Engineer: The target is a DUF1934 domain-containing protein from Eubacteriales.

Target sequence: MKHLSFKGKISEGSSKTNISHKFTVCDNAKRLVIGFSYYPKEVEAAHSLELIENGLEKYNIESDNPSQFLPINNLLTLSFDENGKYRGACHRHPNEQTIIISDEKSTPGIINKQMEAGEWDAVLNVHFAGCEVEYSIEIEEETL

Starting nanobody: EVQLVESGGGLVQAGGSLRLSCVASGIPLVLFINAWYRQPPGNERDWVATIEDDETEYADSVKGRFTVSRDNAKNTLYLQMNSLEPEDTATYYCWDYIHEIWGQGTLVTVSS

Folding the sequences together gives this model.
């Protein structure tokens, strides 16, 4: 049973970027089990307030209480390519997820399809990073 | 208090169009990432489209048919749905990722 681990850091300002993590899936793979996590989920309050206040000024919005919009959350998701073809995406808000890819009972957002051996890509979608974010992608290939 | 209220759903024939609205109160949508999700009958919610700073992203199943937009003056998020198919039948929700708040949803039914 093959196990792979990818870890990294995302800097503030990396919003709207994608980060590739290529790996190989063997001929007899039955499913993939992916543990995905990132931290922190919440941007620290003082910095969150700074981001909110900058946005209010940029758009000329007056607010007597900018802190009412706290907290600001980071948002990272995973999408997958199988041999260069889109296999699906898990646009979910939790910062700790288990994602299943298989022919029949994949996590919602993943395409149910017979597994193909070859080069796969676990693409980290950085929707918003308001601070430094650490992430982990743990991939377990199940065969039988 | 932050509230999101969707409207504009209804019954439409395949090939038709609808425009959904999500009016926000208590939150200026322009400051945050806004999204549309849908929940087909008997299924979980699926992502449809996201907008931030006029940059948009779409699920493959709706790309080219659906357009997300925002009217900052009205604090309203829109989803223009064209070339509707029966598979688009779902309750549609708007979402604010910062507060993790959903609206109550608006039902779209596409008949064949």
């Amino acid at each position: 049973m093959k196990h792979l681990s990818f870890k990294g850091k995302i800097s503030e300002g990396s919003s709207k970027t994608n980060i590739s993590h290529k790996f190989t899936v063997c001929d007899n793979a039955k499913r993939l089990v992916i543990g995905f996590s990132y931290y922190p989920k919440e941007v620290e309050a003082a910095h969150s307030l700074e981001l909110i206040e900058n946005g209010l000024e940029k758009y000329n919005i007056e607010s007597d209480n900018p802190s009412q919009f706290l907290p600001i959350n980071n948002l990272l998701t995973l999408s997958f390519d199988e041999n260069g073809k889109y296999r699906g995406a898990c646009h979910r808000h939790p910062n700790e997820q288990t994602i299943i890819i298989s022919d029949e009972k994949s996590t919602p957002g993943i395409i149910n399809k017979q597994m193909e051996a070859g080069e796969w890509d676990a693409v980290l979608n950085v929707h918003f990073a308001g601070c430094e974010v650490e992430y982990s992608i743990e991939i377990e290939e199940e065969t039988l | 208090e932050v509230q999101l209220v969707e409207s504009g759903g209804g019954l439409v024939q395949a090939g038709g169009s609808l425009r959904l609205s999500c009016v926000a109160s208590g939150i200026p949508l322009v400051l945050f990432i806004n999204a549309w999700y849908r929940q087909p009958p008997g299924n979980e919610r699926d992502w449809v489209a996201t907008i931030e700073d006029d940059e948009t992203e779409y699920a493959d199943s709706v790309k080219g048919r659906f357009t997300v937009s925002r009217d900052n003056a009205k604090n309203t998020l829109y989803l223009q749905m064209n070339s509707l198919e029966p598979e688009d039948t779902a309750t549609y929700y708007c979402w604010d990722y910062i507060h993790e708040i959903w609206g109550q949803g608006t039902l779209v039914t596409v008949s064949s």

Analyst: Nothing here is measured; every structure and every effect on binding is a model's prediction.

Engineer: Numbering each chain sequentially, is the binder's framework-facing CDR2 position a place to gain? Is E57D a predicted upgrade or downgrade?

Analyst: Neither; a sideways move. E57 only grazes target H91 and H127, and the shorter aspartate grazes just H91. Binder I33 also slips off target F128. Position 57 seems too peripheral for this trim to matter, and the start remains the running best.

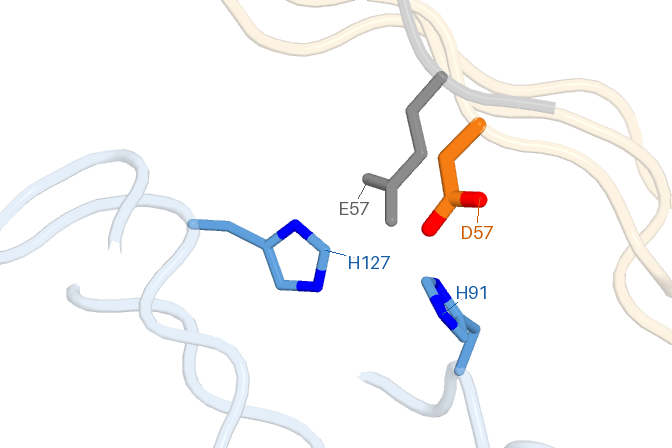
E57D near target H91 and H127, with the old side chain gray, the new one orange and target residues blue. Each close-up shows one of several predicted models, with close polar atoms joined by dashes; some don't hold up in repeat predictions, and the text doesn't count them.

Engineer: If V30Y were made in CDR1, would binding suffer?

Analyst: Yes, it is predicted to. V30 rests against Y59 in a target helix. With tyrosine, the model cannot place the binder reliably, so its contacts are unknown. The ring may be too bulky for a spot that suits valine.

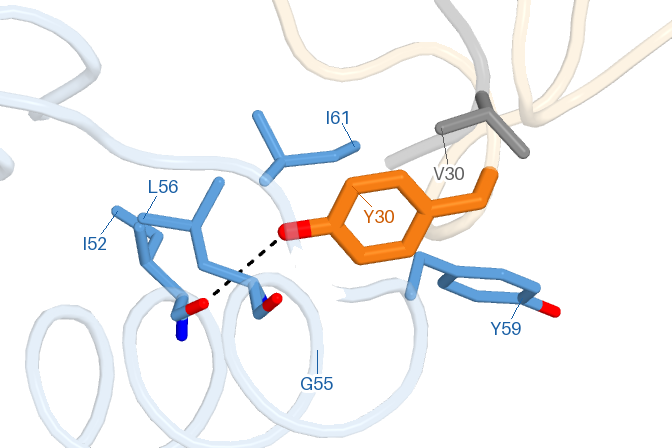
V30Y beside target L56, Y59 and I61.

Engineer: Choose one label for D53I, E57K and Y97K together: beneficial, detrimental or neutral.

Analyst: Detrimental, by prediction. Binder D53 hydrogen-bonds to target Y59, E57 is peripheral, and Y97 in CDR3 leans on target L75. The variant has no dependable docking. Isoleucine cannot make that hydrogen bond and the lysines add positive charge, but the blame cannot be divided.

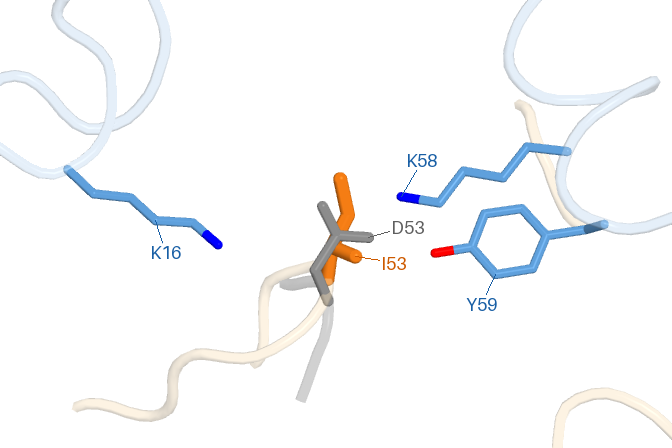
D53I near target K16, K58 and Y59, with the variant laid onto the earlier design's pose.

Engineer: How would binding shift if CDR1 took on L31W?

Analyst: It is expected to weaken. L31 fits against the target helix at G55 and L56, where glycine's lack of a side chain allows a close approach. Tryptophan leaves the placement uncertain, plausibly because it needs more room than leucine.

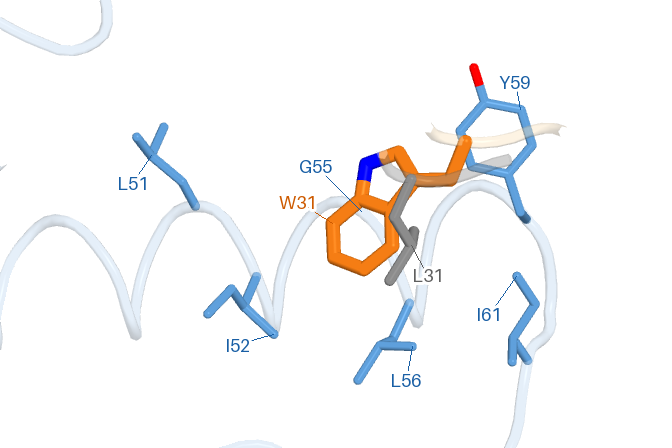
L31W beside target G55, L56 and Y59.

Engineer: Is the binder improved by V30T, Y97V and I98T?

Analyst: It appears not; predicted binding worsens. Binder V30, Y97 and I98 lie against target Y59, I72 in the case of I98, and L75 in the case of Y97. The backbone of I98 also hydrogen-bonds to target N73. No trustworthy arrangement emerges for the variant. Thinning several nonpolar contacts at once may be the cost.

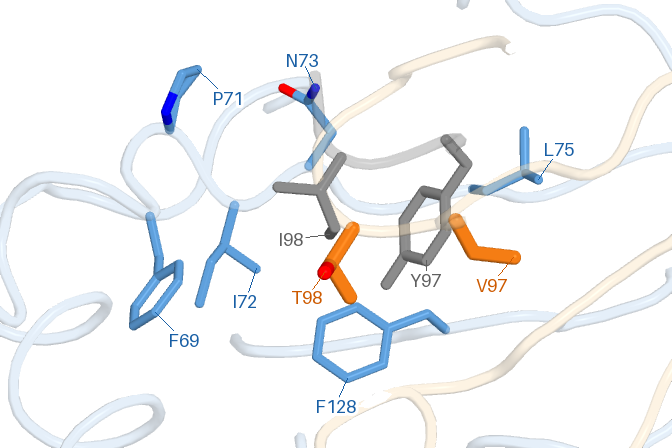
I98T and Y97V near target I72, N73 and L75.

Engineer: Is Y97H an upgrade or a downgrade?

Analyst: Neither, in the model. Histidine keeps tyrosine's contact with target L75, so a smaller ring seems adequate. Binder I98 gains a backbone-to-backbone hydrogen bond with target N73, while binder I33 and E55 lose their packing on target F128 and K16.

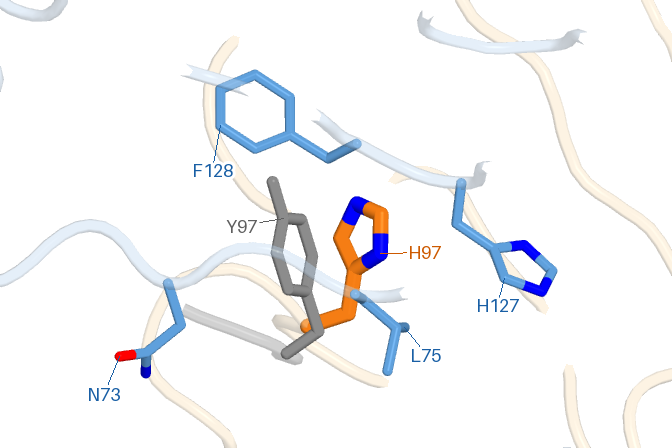
Y97H near target N73, L75 and H127.

Engineer: Would binding suffer with G26S and P28S in CDR1?

Analyst: Yes, predicted binding drops. G26 brushes target Q68 and F69, and P28 sits against target I61 and F69. With both serines, the binding geometry is unresolved. Glycine and proline each shape a loop, so altered conformation or lost nonpolar contact could be responsible.

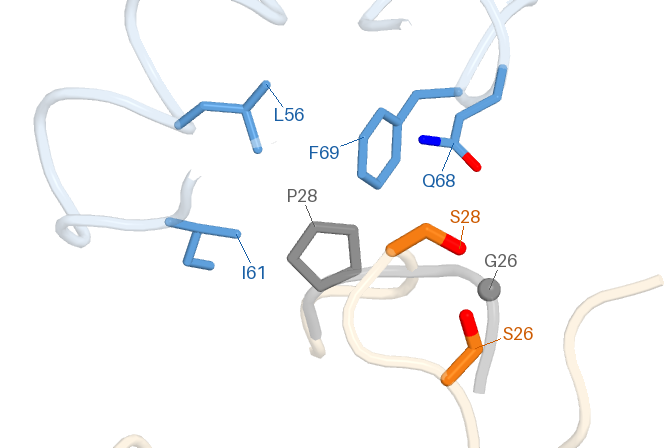
P28S and G26S near target I61, Q68 and F69.

Engineer: Which label fits H99N in CDR3: beneficial, detrimental or neutral?

Analyst: The prediction is detrimental. H99 lies against target F69 and hydrogen-bonds to its backbone. Asparagine can also donate hydrogen bonds, yet the model finds no convincing placement, so the contacts leave the cause open.

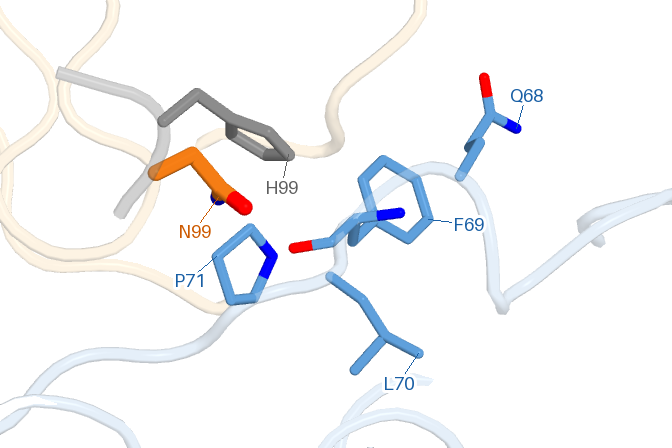
H99N beside target F69 and P71.

Engineer: How would binding shift with Y97E?

Analyst: It is predicted to strengthen greatly. Glutamate still lies against target L75, as tyrosine does, and adds hydrogen bonds to target H91 and H93. Binder I98 gains the backbone-to-backbone bond with target N73. Y97H gains that too without benefit, so the carboxylate's pairing with the histidines is the likelier explanation. This becomes the running best.

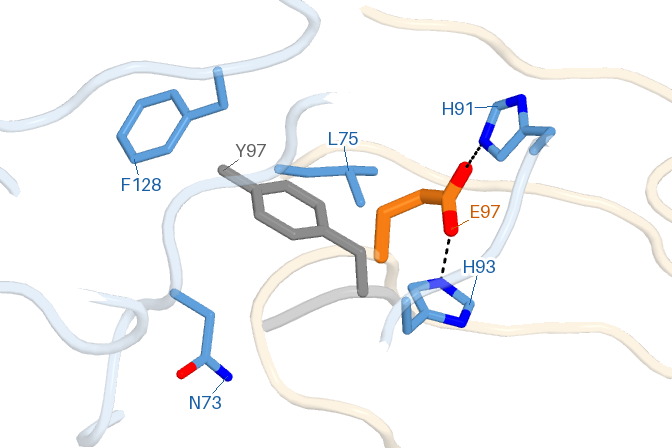
Y97E among target L75, H91 and H93.

Engineer: Is that binder improved by G26M and L31Y?

Analyst: It appears not; predicted binding is much worse. Binder G26 skims target Q68 and F69, while L31 nestles among target G55, L56, Y59 and I61. The variant cannot be positioned with confidence. Crowding at 31 would agree with L31W, though the methionine may contribute. Both are discarded.

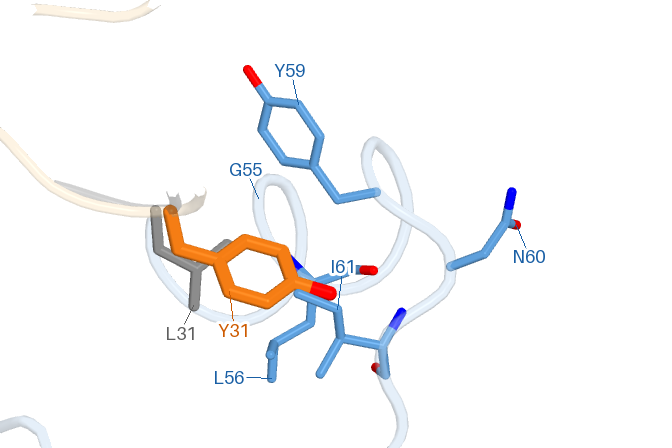
L31Y near target G55, L56, Y59 and I61, with the variant laid onto the earlier design's pose.

Engineer: Do E52D, E55D and H99A make an upgrade or a downgrade?

Analyst: A predicted upgrade, and the new running best. In CDR2, E52 packs against target K16 and E55 hardly reaches it; both aspartates form salt bridges with it. A99 gives up histidine's hydrogen bond and packing at target F69, so those are dispensable here. Meanwhile binder V2 settles against target Q68 and F69, and binder E100 against target N73. The charge pairing may help, but no mutation is isolated.

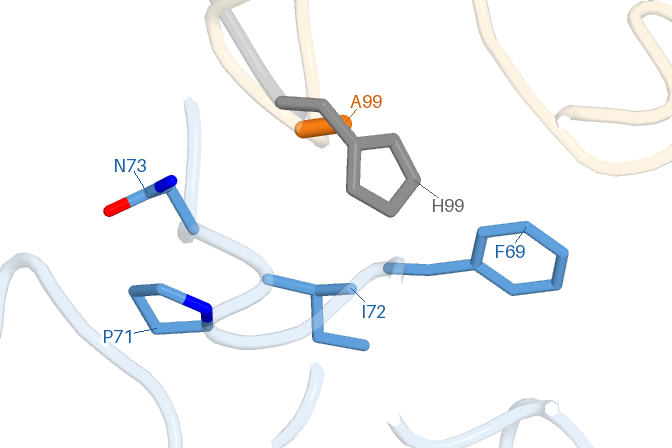
H99A near target F69, P71 and N73.

Engineer: If E97Y and I98N were made, would binding suffer?

Analyst: No, it is expected to hold steady. Y97 touches target L75 and H93 but lacks glutamate's hydrogen bond to H91. N98 stays against target I72, loses F128, and hydrogen-bonds to the target backbone at F69, P71 and N73. Elsewhere, binder V2 lets go, while binder F32 and D46 meet target I72 and P108. Given the earlier gain from Y97E, the new contacts may offset its reversal. The running best keeps E97 and I98.

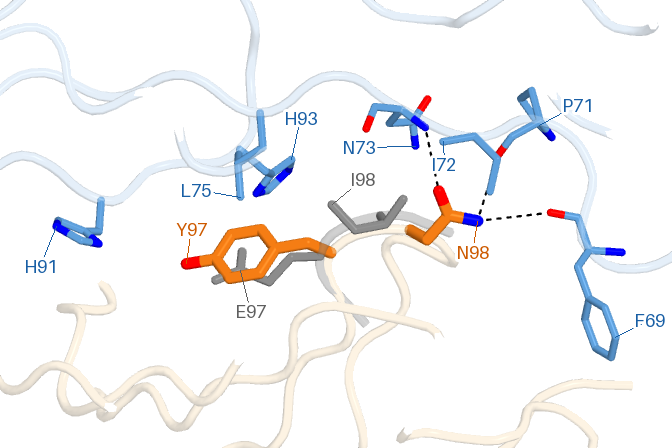
I98N and E97Y near target I72, N73, L75 and H91.

Engineer: Beneficial, detrimental or neutral: D52E with W95N?

Analyst: Strongly beneficial, as modelled, and both carry forward. Binder E52 still touches target K16 but loses aspartate's salt bridge. In CDR3, W95 only packs against target H93, whereas N95 hydrogen-bonds to it. A polar partner may suit that histidine better than a bulky ring, although neither mutation is tried alone.

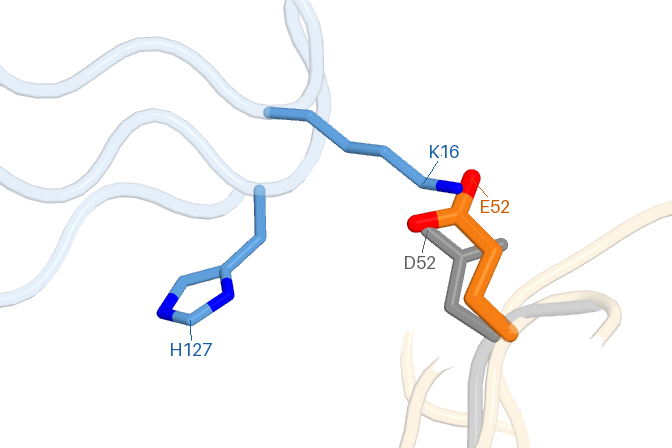
D52E near target K16 and H127.

Engineer: How would binding shift with D55Y?

Analyst: The prediction barely moves. Binder D55 forms a salt bridge with target K16, and tyrosine makes no lasting contact. That bridge seems expendable, perhaps because other acidic CDR2 residues lie near the lysine. The running best keeps D55.

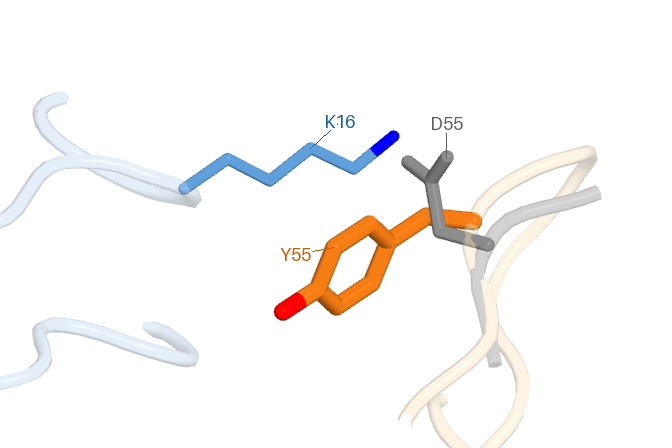
D55Y near target K16.

Engineer: Is the binder improved by F32I and I33T in CDR1?

Analyst: It appears not; computed binding falls sharply. F32 rests on target I72, and I33 on target H127. Neither replacement holds a contact, and binder V2 loses target Q68. The smaller side chains probably fail to reach across, though their separate shares are unknown. Both are dropped.

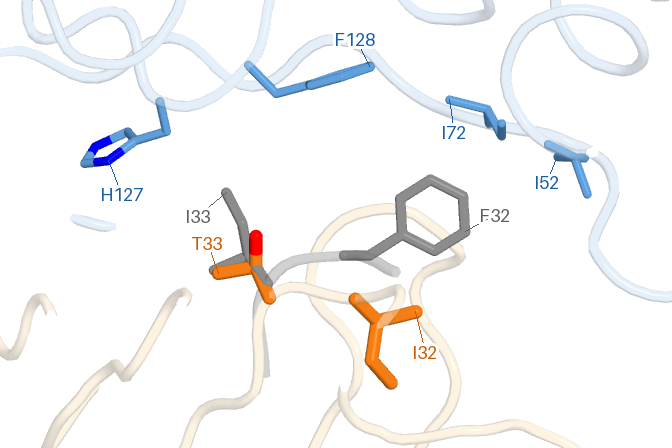
F32I and I33T near target I72, H127 and F128.

Engineer: Which design comes out best overall?

Analyst: The one carrying E55D, W95N, Y97E and H99A, with position 52 back at glutamate. It is predicted to bind far better than the start, with a confidently modelled interface.

Final sequence: EVQLVESGGGLVQAGGSLRLSCVASGIPLVLFINAWYRQPPGNERDWVATIEDDDTEYADSVKGRFTVSRDNAKNTLYLQMNSLEPEDTATYYCNDEIAEIWGQGTLVTVSS

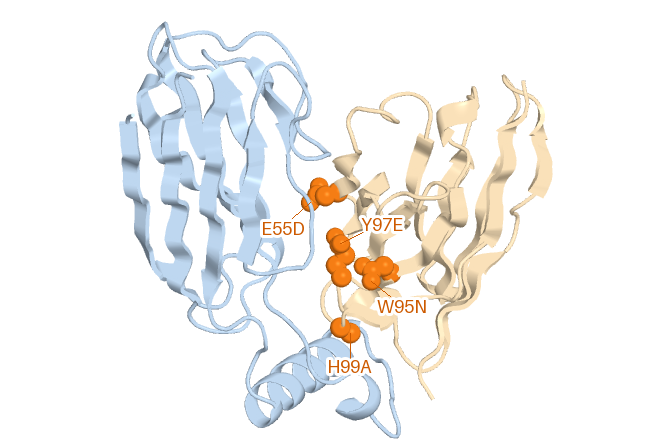
The final complex, with the target pale blue, the binder pale orange and side chains that differ from the start as orange spheres.

Engineer: What does this target want from a binder?

Analyst: The predictions favor a closely fitted nonpolar CDR1. Binder P28, V30 and L31 cover target G55, L56, Y59, I61 and F69, while F32 and I33 reach target I72 and H127. Larger aromatics at 30 or 31 fare worse, as do the paired changes at 26 and 28 and at 32 and 33.

In CDR3, they favor hydrogen-bonding partners for target H91 and H93. Glutamate at 97 has the clearest evidence, with asparagine at 95 supported as part of a pair. Position 98 should cover target I72 and keep its backbone bonded to N73, which isoleucine and asparagine both manage. Alanine is accommodated at 99 alongside other mutations, while asparagine alone there is unfavorable.

In CDR2, acidic residues face target K16, with D53 and D55 forming salt bridges in the final design. The bridges from 52 and 55 each look optional, so the predictions put more weight on preserving CDR1's fit and satisfying the target's histidines.